The target is a Ras-associating domain-containing protein from Neoptera.

Target sequence: MVPIIVRVICEDVITDVPITPETTCYDVVECCRDPGDDLCNLVQIWRNYERILRSEDKPLEILQEWGPQQDEVKFVLRYTVLSKPDNLVKSEILINAK

Starting antibody Fv, with each chain numbered sequentially: VH: QVQLQQSGPEVVKPGASVKMSCKASGYTFTSYYMHWVRQKPGQGLDWIGYINLRDGSTDYDEKFKGKATLTSDTSTSTAYMELSSLRSEDTAVYYCARPLPDPELSGIIAYWGQGTLVTVSS VL: DIVMTQSPDSLAVSLGERVTMNCKSSQSLYLSPFKKNLLAWYQQKPGQSPKLLIYWASTRESGVPDRFSGSGSGTDFTLTISSVQAEDVAVYYCQQSLSSHTFGGGTKLEIK

Here is the predicted structure of the unmutated complex.
């Protein structure tokens, strides 16, 4: 039985996250982020299409939906980017946290 | 509001190269892909390729590989296309175009520049 | 390669008539994870850039008049103009965006 791994890309860093059928995108994000980091999203990328995944989405179900094309799918961790360090007043958009 | 302002018309000889520009305004340049589309006189639309402006990666339709090169300058919010080894059949209007704003709609071309006419004549 | 075939090549109708035009793809355009057909319709008036009308086969873009509607799924798609207006004179293109973003050959609409 081969373990199921979700490869998560954050800039230059790759983290391989083992998953079960009950693993959520929230769990995957928590495995990849540092404690105290800003909000971040798990983004699914297929060719030039992107989807911001919700916290309750399950990566195994997502890969099963893609079927034979699942090898083309990338998962990217994107932090909600505040503007320059000198400017704290920025709206953060939590589009897919749930 | 989204605006894509393309560079002016070019008249060039066969064998030359041309580099055209597409200056974006009214949105965050690096958040969107930029597509390029060719339209020969009196003919339909040919998709050339796109550039992912977040990371600079590109994808081209097979018939444009080696012919078209897509680049960008994020400091000026400008995308570029260079066409090489021009021939008379490359005479066309060339459009840049940006997709709809939703991530799931990033493959759906929605906002078009005015086009750049390239004329290749001896 | 996905081949996109539009029909008819051209048509001429009277003002106020209902018009349908067809687009057929060589492969299904349904993308299961998105539950959408990746088919769009564009209008190009003489001397102008193309304008997006319909995406996901049947979703009308903002600002597009209600007389335009798209339907179909899989490999067979239709654009309908319920009551043609003078400003609808244009070439209409379908486009698939599942692979390589291929456009159809276009249907030219004229008023009699």
């Amino acid at each position: 039985m081969v373990p199921i791994i979700v490869r998560v890309i954050c800039e230059d860093v790759i983290t391989d996250v083992p998953i079960t059928p009950e693993t959520t995108c929230y769990d995957v994000v928590e495995c990849c982020r540092d404690p105290g980091d800003d909000l971040c999203n798990l983004v699914q990328i297929w060719r030039n299409y992107e989807r911001i995944l919700r916290s309750e989405d399950k990566p195994l179900e997502i890969l099963q939906e893609w079927g034979p094309q699942q090898d083309e799918v990338k998962f990217v961790l994107r932090y909600t980017v505040l503007s320059k360090p000198d400017n704290l007043v920025k709206s953060e958009i939590l589009i897919n946290a749930k | 509001q989204v605006q894509l302002q393309q560079s002016g018309p070019e008249v060039v000889k066969p064998g030359a190269s041309v580099k055209m520009s597409c200056k974006a305004s009214g949105y965050t340049f690096t958040s969107y892909y930029m597509h390029w589309v060719r339209q020969k006189p009196g003919q339909g639309l040919d998709w050339i390729g796109y550039i992912n402006l977040r990371d600079g990666s590109t994808d081209y339709d097979e018939k444009f590989k080696g012919k078209a090169t897509l680049t960008s300058d994020t400091s000026t919010s400008t995308a570029y296309m260079e066409l090489s080894s021009l021939r008379s059949e490359d005479t066309a209007v060339y459009y840049c175009a940006r997709p709809l704003p939703d991530p799931e709609l990033s493959g759906i071309i929605a906002y078009w520049g005015q086009g750049t006419l390239v004329t290749v004549s001896s | 390669d996905i081949v996109m075939t539009q029909s008819p090549d051209s048509l001429a109708v009277s003002l106020g008539e209902r018009v349908t035009m067809n687009c057929k793809s060589s492969q299904s355009l349904y993308l299961s994870p998105f539950k959408k057909n990746l088919l769009a319709w564009y209008q190009q008036k003489p001397g102008q850039s193309p304008k997006l009308l319909i995406y996901w086969a049947s979703t009308r873009e903002s600002g597009v008049p209600d007389r335009f509607s798209g339907s179909g799924s899989g490999t067979d798609f239709t654009l309908t103009i319920s009551s043609v207006q003078a400003e609808d004179v244009a070439v209409y293109y379908c486009q698939q965006s599942l692979s390589s973003h291929t456009f159809g050959g276009g249907t030219k609409l004229e008023i009699k």

All structures and binding effects here are computed predictions, not measurements.

Do the heavy-chain edit H:Arg54Trp and the light-chain edit L:Ser99Asp make a weaker binder? Not weaker, just about equivalent in prediction. H:Arg54 lies against Arg78 (unprefixed residues are the target's), bringing like charges together. Tryptophan keeps that packing without the charge, while L:Asp99 turns a glancing contact with Arg47 into a salt bridge. Both look favorable, so the contacts do not explain the tie. The starting design remains the reference, the best so far, on which each trial builds.

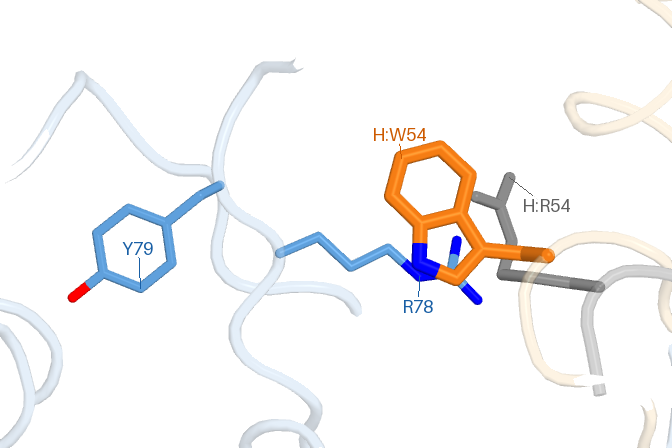
H:Arg54Trp near Arg78 and Tyr79, with the old side chain gray, the new one orange and target residues blue. Each close-up shows one of several predicted models, with close polar atoms joined by dashes; some don't hold up in repeat predictions, and the text doesn't count them.

Would H:Pro103Phe with L:Pro33Trp help or hurt the interaction? Hurt, and badly, the prediction says. In the reference, H:Pro103 rests on Ile52, while L:Pro33 sits against the helical Glu65 and Trp66 and hydrogen-bonds through its backbone to Arg51. The variant cannot be placed reliably on the target. Large aromatics may not fit where the compact prolines sit, and neither edit is kept.

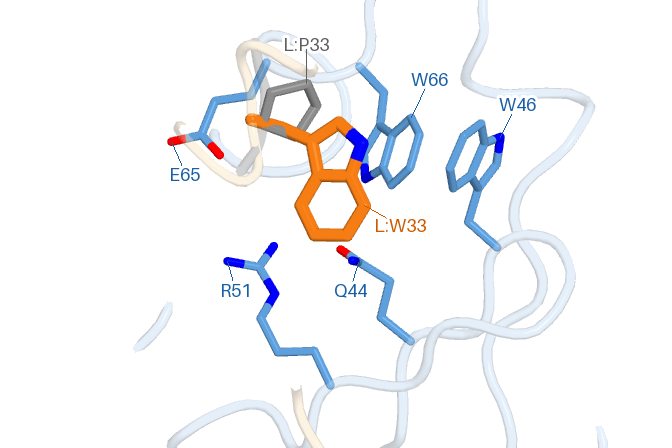
L:Pro33Trp among Trp46, Arg51, Glu65 and Trp66.

True or false: H:Gly107Asp with L:Ser97Ala would outperform the reference. False, it is predicted to fall far short. H:Gly107 grazes Asn48 and Tyr49, and L:Ser97 hydrogen-bonds to Tyr49 through both backbone and side chain. No dependable pose emerges for the variant. Aspartate may crowd a spot suited to glycine, and alanine lacks the hydroxyl, but the two effects cannot be separated here.

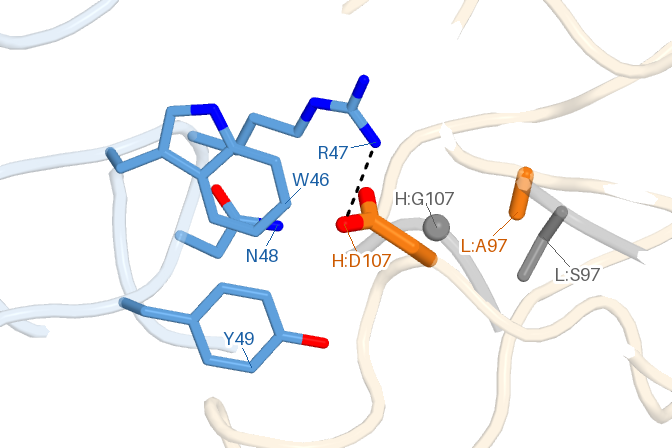
H:Gly107Asp and L:Ser97Ala beside Trp46, Arg47, Asn48 and Tyr49.

Might H:Arg54Phe with L:Leu38Ile weaken the binder? No, predicted binding is about the same, and the reference stands. Phenylalanine packs against Arg78 without arginine's like charge. L:Ile38 largely gives up leucine's contact with Tyr49, while H:Ile108 now packs against that ring, perhaps compensating. Again, a pair that removes the charge opposite Arg78 brings no net gain.

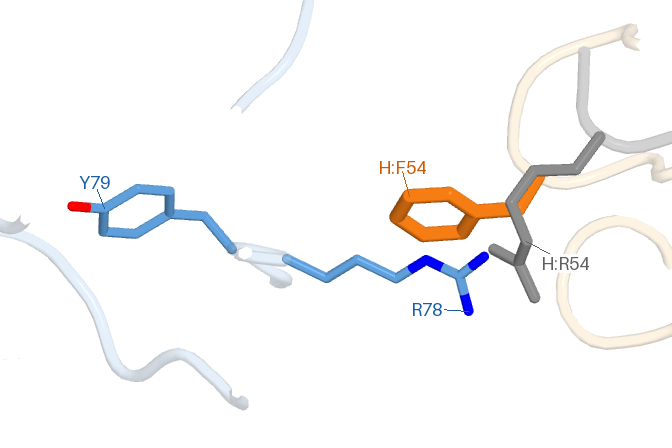
H:Arg54Phe next to Arg78 and Tyr79.

Would H:Tyr33Leu with L:Leu38Arg help or hurt? They hurt predicted binding severely. H:Tyr33 normally lies against Asn48 and L:Leu38 against Tyr49, whereas the variant's placement is uncertain. Leucine removes a flat ring from beside the target's loop, and arginine puts a long, charged side chain into a nonpolar contact. Either could be responsible.

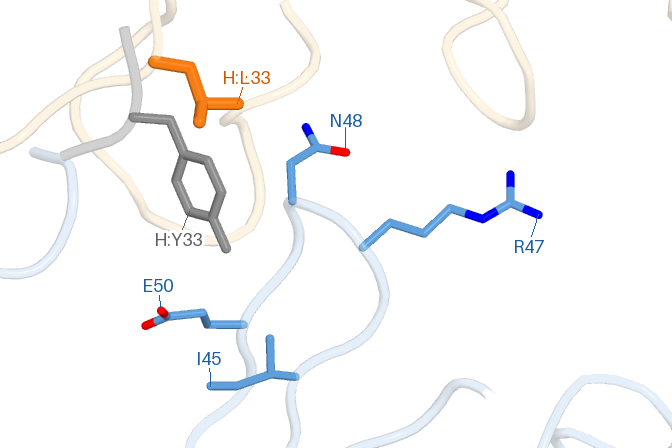
H:Tyr33Leu with Ile45, Arg47, Asn48 and Glu50.

True or false: H:Tyr50Asn with L:Leu38Phe would beat the reference. False, it is expected to underperform. The short H:Asn50 hardly reaches Asn48, which tyrosine packs against, while L:Phe38 still meets Tyr49. Elsewhere H:Glu104 gains a salt bridge to Arg51, but H:Arg54 comes off Arg78, H:Pro103 comes off Ile52, and L:His101 loses its hydrogen bond to Asn48. These scattered losses probably outweigh the gain.

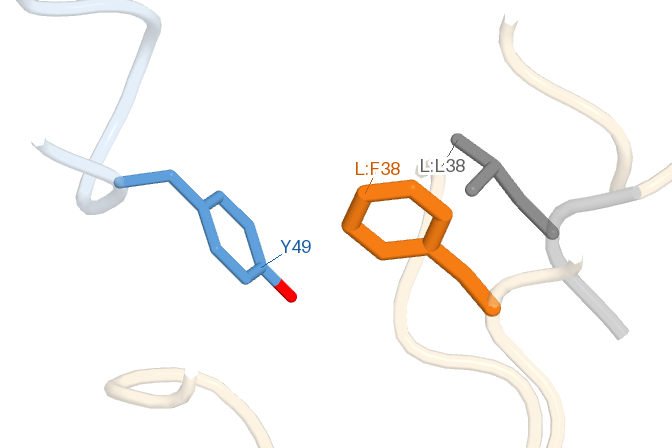
L:Leu38Phe beside Tyr49.

Is the binder weaker with H:Tyr33Val and L:Leu31Asp? Yes, much weaker in prediction. L:Leu31 nestles against Trp46 and Trp66, an aromatic patch where a carboxylate would probably pay heavily for shedding water. Valine, meanwhile, may be too short to replace H:Tyr33 against Asn48. With no trustworthy pose for the variant, both explanations remain inferences.

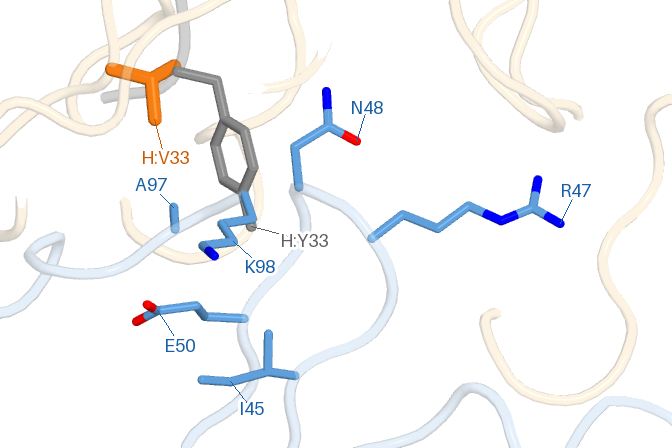
H:Tyr33Val near Ile45, Arg47, Asn48 and Glu50.

Do H:Tyr50Leu and H:Arg54Ser help or hurt? They hurt, with a large computed loss. The original side chains lean on Asn48 and Arg78 respectively, and the variant finds no clear binding position. Serine removes the repulsion with Arg78 but offers little packing surface, and leucine may be a poor substitute for a ring against the Asn48 amide.

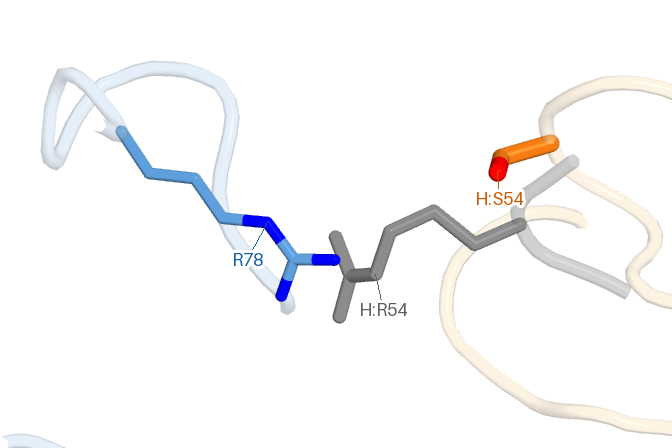
H:Arg54Ser opposite Arg78.

True or false: H:Ser106Thr with L:Leu38Arg would bind better than the reference. False, it is predicted to bind far worse. H:Ser106 hydrogen-bonds to the backbone of Asn48. Threonine keeps the hydroxyl, but its extra methyl could disturb that geometry. Both variants carrying L:Arg38 so far lack a reliable pose, which casts suspicion on arginine beside Tyr49 without isolating it.

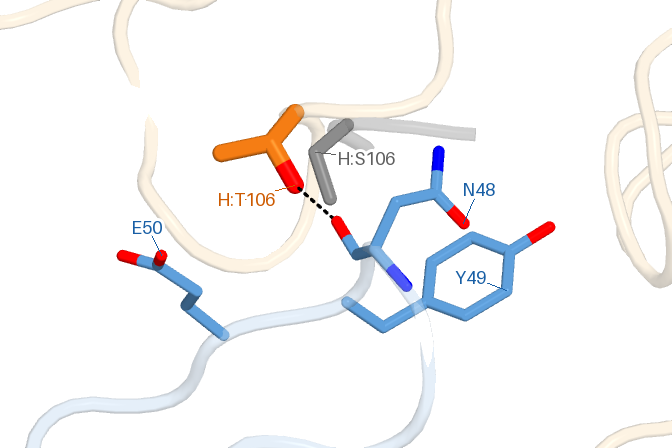
H:Ser106Thr alongside Asn48, Tyr49 and Glu50.

Would H:Tyr50Trp with H:Arg54His give a weaker binder? Yes, the modeled binding is weaker. Tryptophan preserves the packing against Asn48, but histidine makes no lasting contact with Arg78 or any other target residue. H:Ser106 gains a backbone hydrogen bond to Asn48, while H:Pro103 slips off Ile52. Lost packing along the target's strands is a plausible cause.

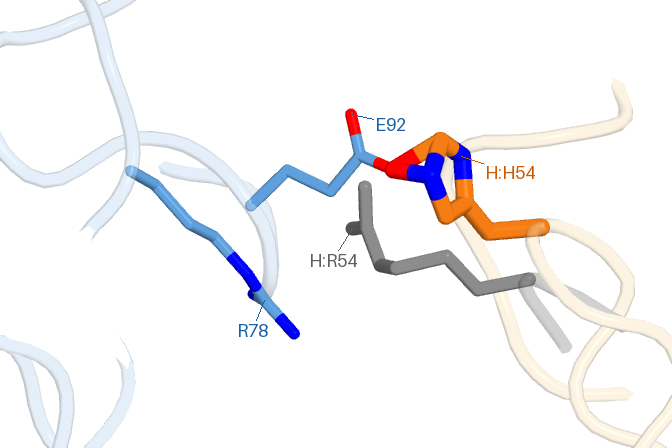
H:Arg54His with Arg78 and Glu92.

Would L:Pro33Leu with L:Ser97Leu help or hurt? Hurt, by a wide predicted margin. Proline restrains the backbone of CDR-L1 where it meets Arg51, Glu65 and Trp66, and leucine may loosen that shape. The other leucine brings bulk to a close polar contact with Tyr49. The new contacts cannot be read, because the pose is unresolved.

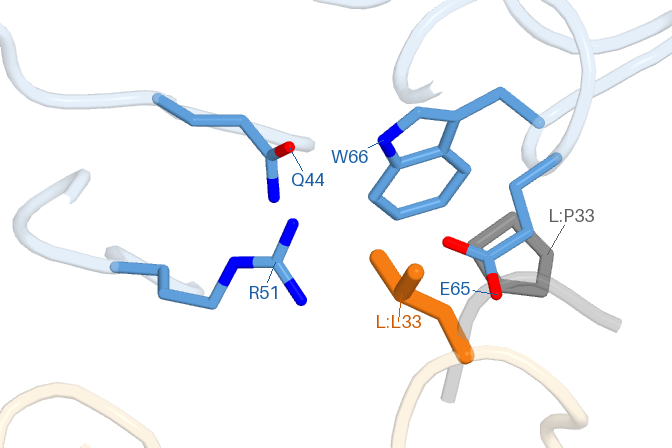
L:Pro33Leu among Gln44, Arg51, Glu65 and Trp66.

True or false: H:Pro103Asp with H:Glu104Asp would outperform the reference. True, it is predicted to do so. Where proline only rests on Ile52, H:Asp103 hydrogen-bonds to that residue's backbone and packs against Arg51. H:Asp104 retains the backbone-to-backbone bond with Glu50 and adds packing and a salt bridge with Arg51. Short polar side chains in CDR-H3 seem to suit this strand, with its available backbone and positive charge. Both edits enter the new reference.

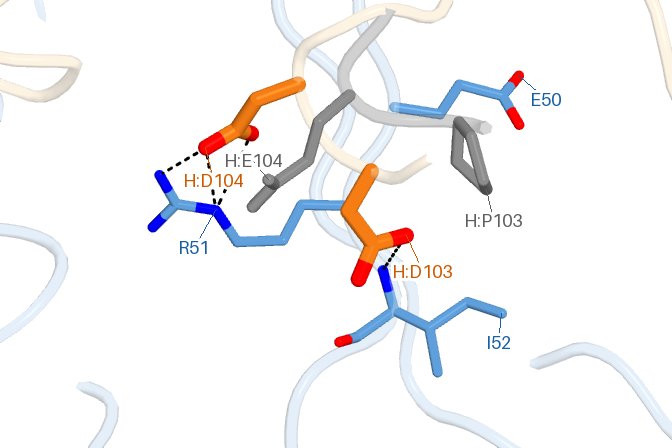
H:Pro103Asp and H:Glu104Asp along Glu50, Arg51 and Ile52.

Do H:Ile108Val and L:Ser97Asn make the binder weaker? Not weaker; stronger, in fact, by prediction. Valine, like isoleucine, only brushes Tyr49. L:Asn97 keeps the backbone hydrogen bond to Tyr49 but loses the one from serine's side chain, which therefore appears dispensable. These contacts do not account for the gain. Both edits are carried into the reference.

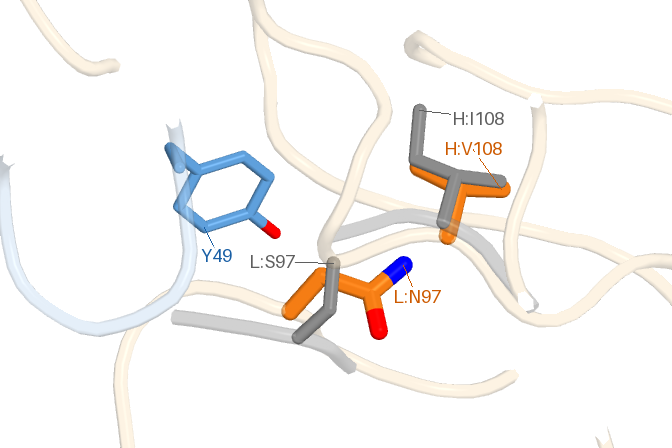
L:Ser97Asn and H:Ile108Val around Tyr49.

Does pairing L:Pro33Leu with L:Leu38His help or hurt? It hurts the expected binding greatly. The edits replace the proline against Trp66 and put a more polar ring beside Tyr49, and no convincing complex results. Every pair that replaces L:Pro33 has fared very poorly, suggesting that its compact, rigid shape matters, although a second edit always clouds the comparison.

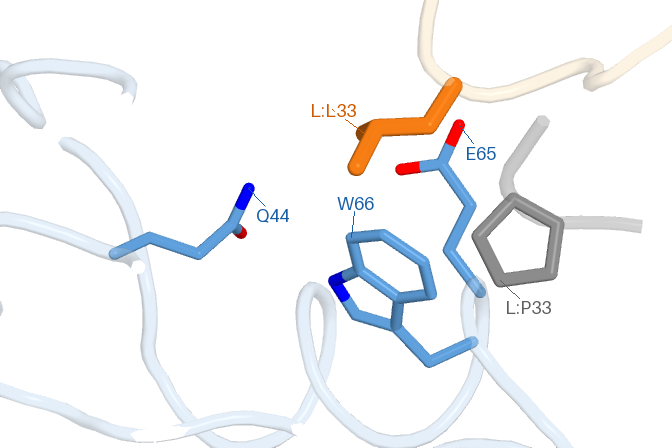
L:Pro33Leu near Gln44, Glu65 and Trp66.

True or false: H:Tyr33His with H:Asp103Met would improve on the reference. False, its computed binding is far poorer. In the current reference, H:Tyr33 packs against Asn48 and Glu50 and hydrogen-bonds to Glu50, whereas histidine only bonds to the Asn48 backbone. Methionine lies against Glu50 and Ile52, giving up aspartate's Arg51 contact and its bond to the Ile52 backbone. The binder shifts, bringing L:Phe34 onto Arg51 and breaking the bond from H:Ser106 to the Glu50 backbone. The new packing apparently cannot repay the lost polar contacts.

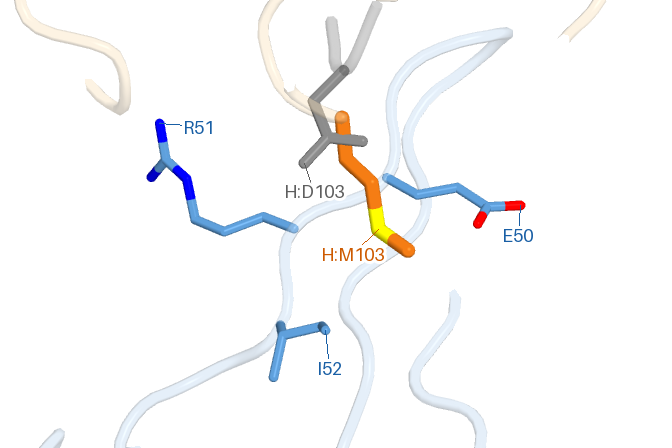
H:Asp103Met beside Glu50, Arg51 and Ile52.

Might H:Tyr33Phe with L:Ser99Arg leave the binder weaker? Yes, it is predicted to be far weaker. Phenylalanine keeps the ring but lacks a hydroxyl to offer Glu50. Arginine replaces a serine that skims Arg47, setting one positive charge near another. Either could do harm, but the variant's pose is too uncertain to say which does.

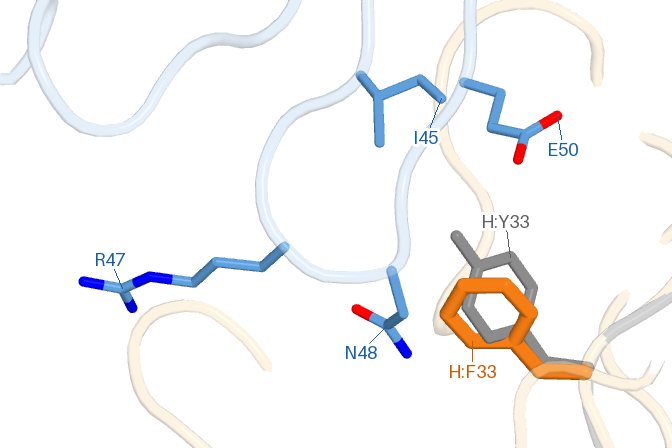
H:Tyr33Phe near Arg47, Asn48 and Glu50, with the variant laid onto the reference's pose.

Would H:His35Gln with H:Asp103Asn help or hurt? Help, according to the prediction. H:Asn103 keeps the Arg51 packing and the bond to the Ile52 backbone, so a negative charge seems unnecessary there. H:Gln35, like histidine, only grazes Asn48. Nearby, H:Gly107 gains a backbone-to-backbone bond with Asn48 and L:His101 settles against Tyr49, while L:Pro33 loses its contact with Glu65. A closer fit around Asn48 and Tyr49 may explain the gain, and both edits are kept.

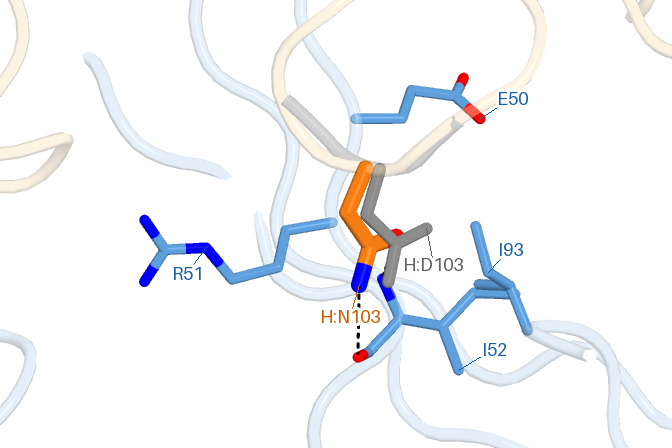
H:Asp103Asn near Glu50, Arg51 and Ile52, with the old binder laid onto the new pose.

This last variant is the best overall, with a confidently modeled interface and far better predicted binding than the start. It carries H:His35Gln, H:Pro103Asn, H:Glu104Asp, H:Ile108Val and L:Ser97Asn.

Final sequence: VH: QVQLQQSGPEVVKPGASVKMSCKASGYTFTSYYMQWVRQKPGQGLDWIGYINLRDGSTDYDEKFKGKATLTSDTSTSTAYMELSSLRSEDTAVYYCARPLPDNDLSGVIAYWGQGTLVTVSS VL: DIVMTQSPDSLAVSLGERVTMNCKSSQSLYLSPFKKNLLAWYQQKPGQSPKLLIYWASTRESGVPDRFSGSGSGTDFTLTISSVQAEDVAVYYCQQNLSSHTFGGGTKLEIK

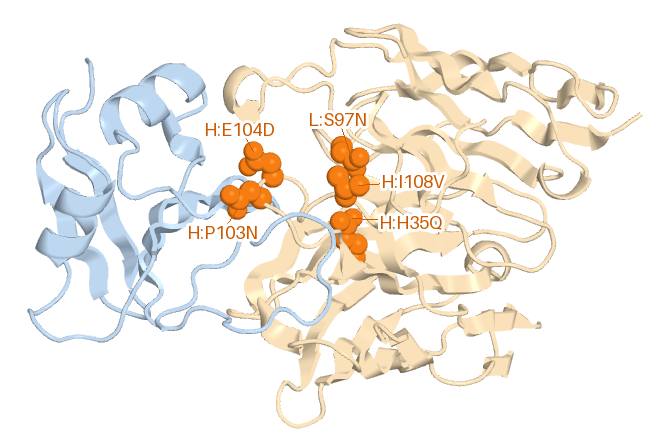
The final complex, with the target pale blue, the binder pale orange and side chains that differ from the start as orange spheres.

The predictions favor a binder that hydrogen-bonds along the target from Arg47 to Ile52. In CDR-H3, that means short polar residues: H:Asn103 for the Ile52 backbone, an acidic H:Asp104 for Arg51, and H:Ser106 with the small H:Gly107 for the Asn48 backbone. Tyrosines are preferred at H:33 and H:50, against Asn48, with the former also bonding to Glu50. From the light chain, L:Asn97, L:Leu98 and L:His101 add hydrogen bonds to Tyr49, Arg47 and Asn48 respectively. The aromatic surface of Trp46, Tyr49 and Trp66 is matched by the nonpolar L:Leu31, L:Pro33 and L:Phe34, while L:Lys35 pairs with Glu65.

Because edits always come in pairs, the warnings about single positions are tentative. The predictions disfavor replacing L:Pro33, H:Tyr33 or H:Tyr50, putting charge at L:31, L:38 or H:107, placing arginine at L:99, and using a large nonpolar residue at H:103. At H:54, they favor keeping a side chain large enough to pack against Arg78, whether charged or not.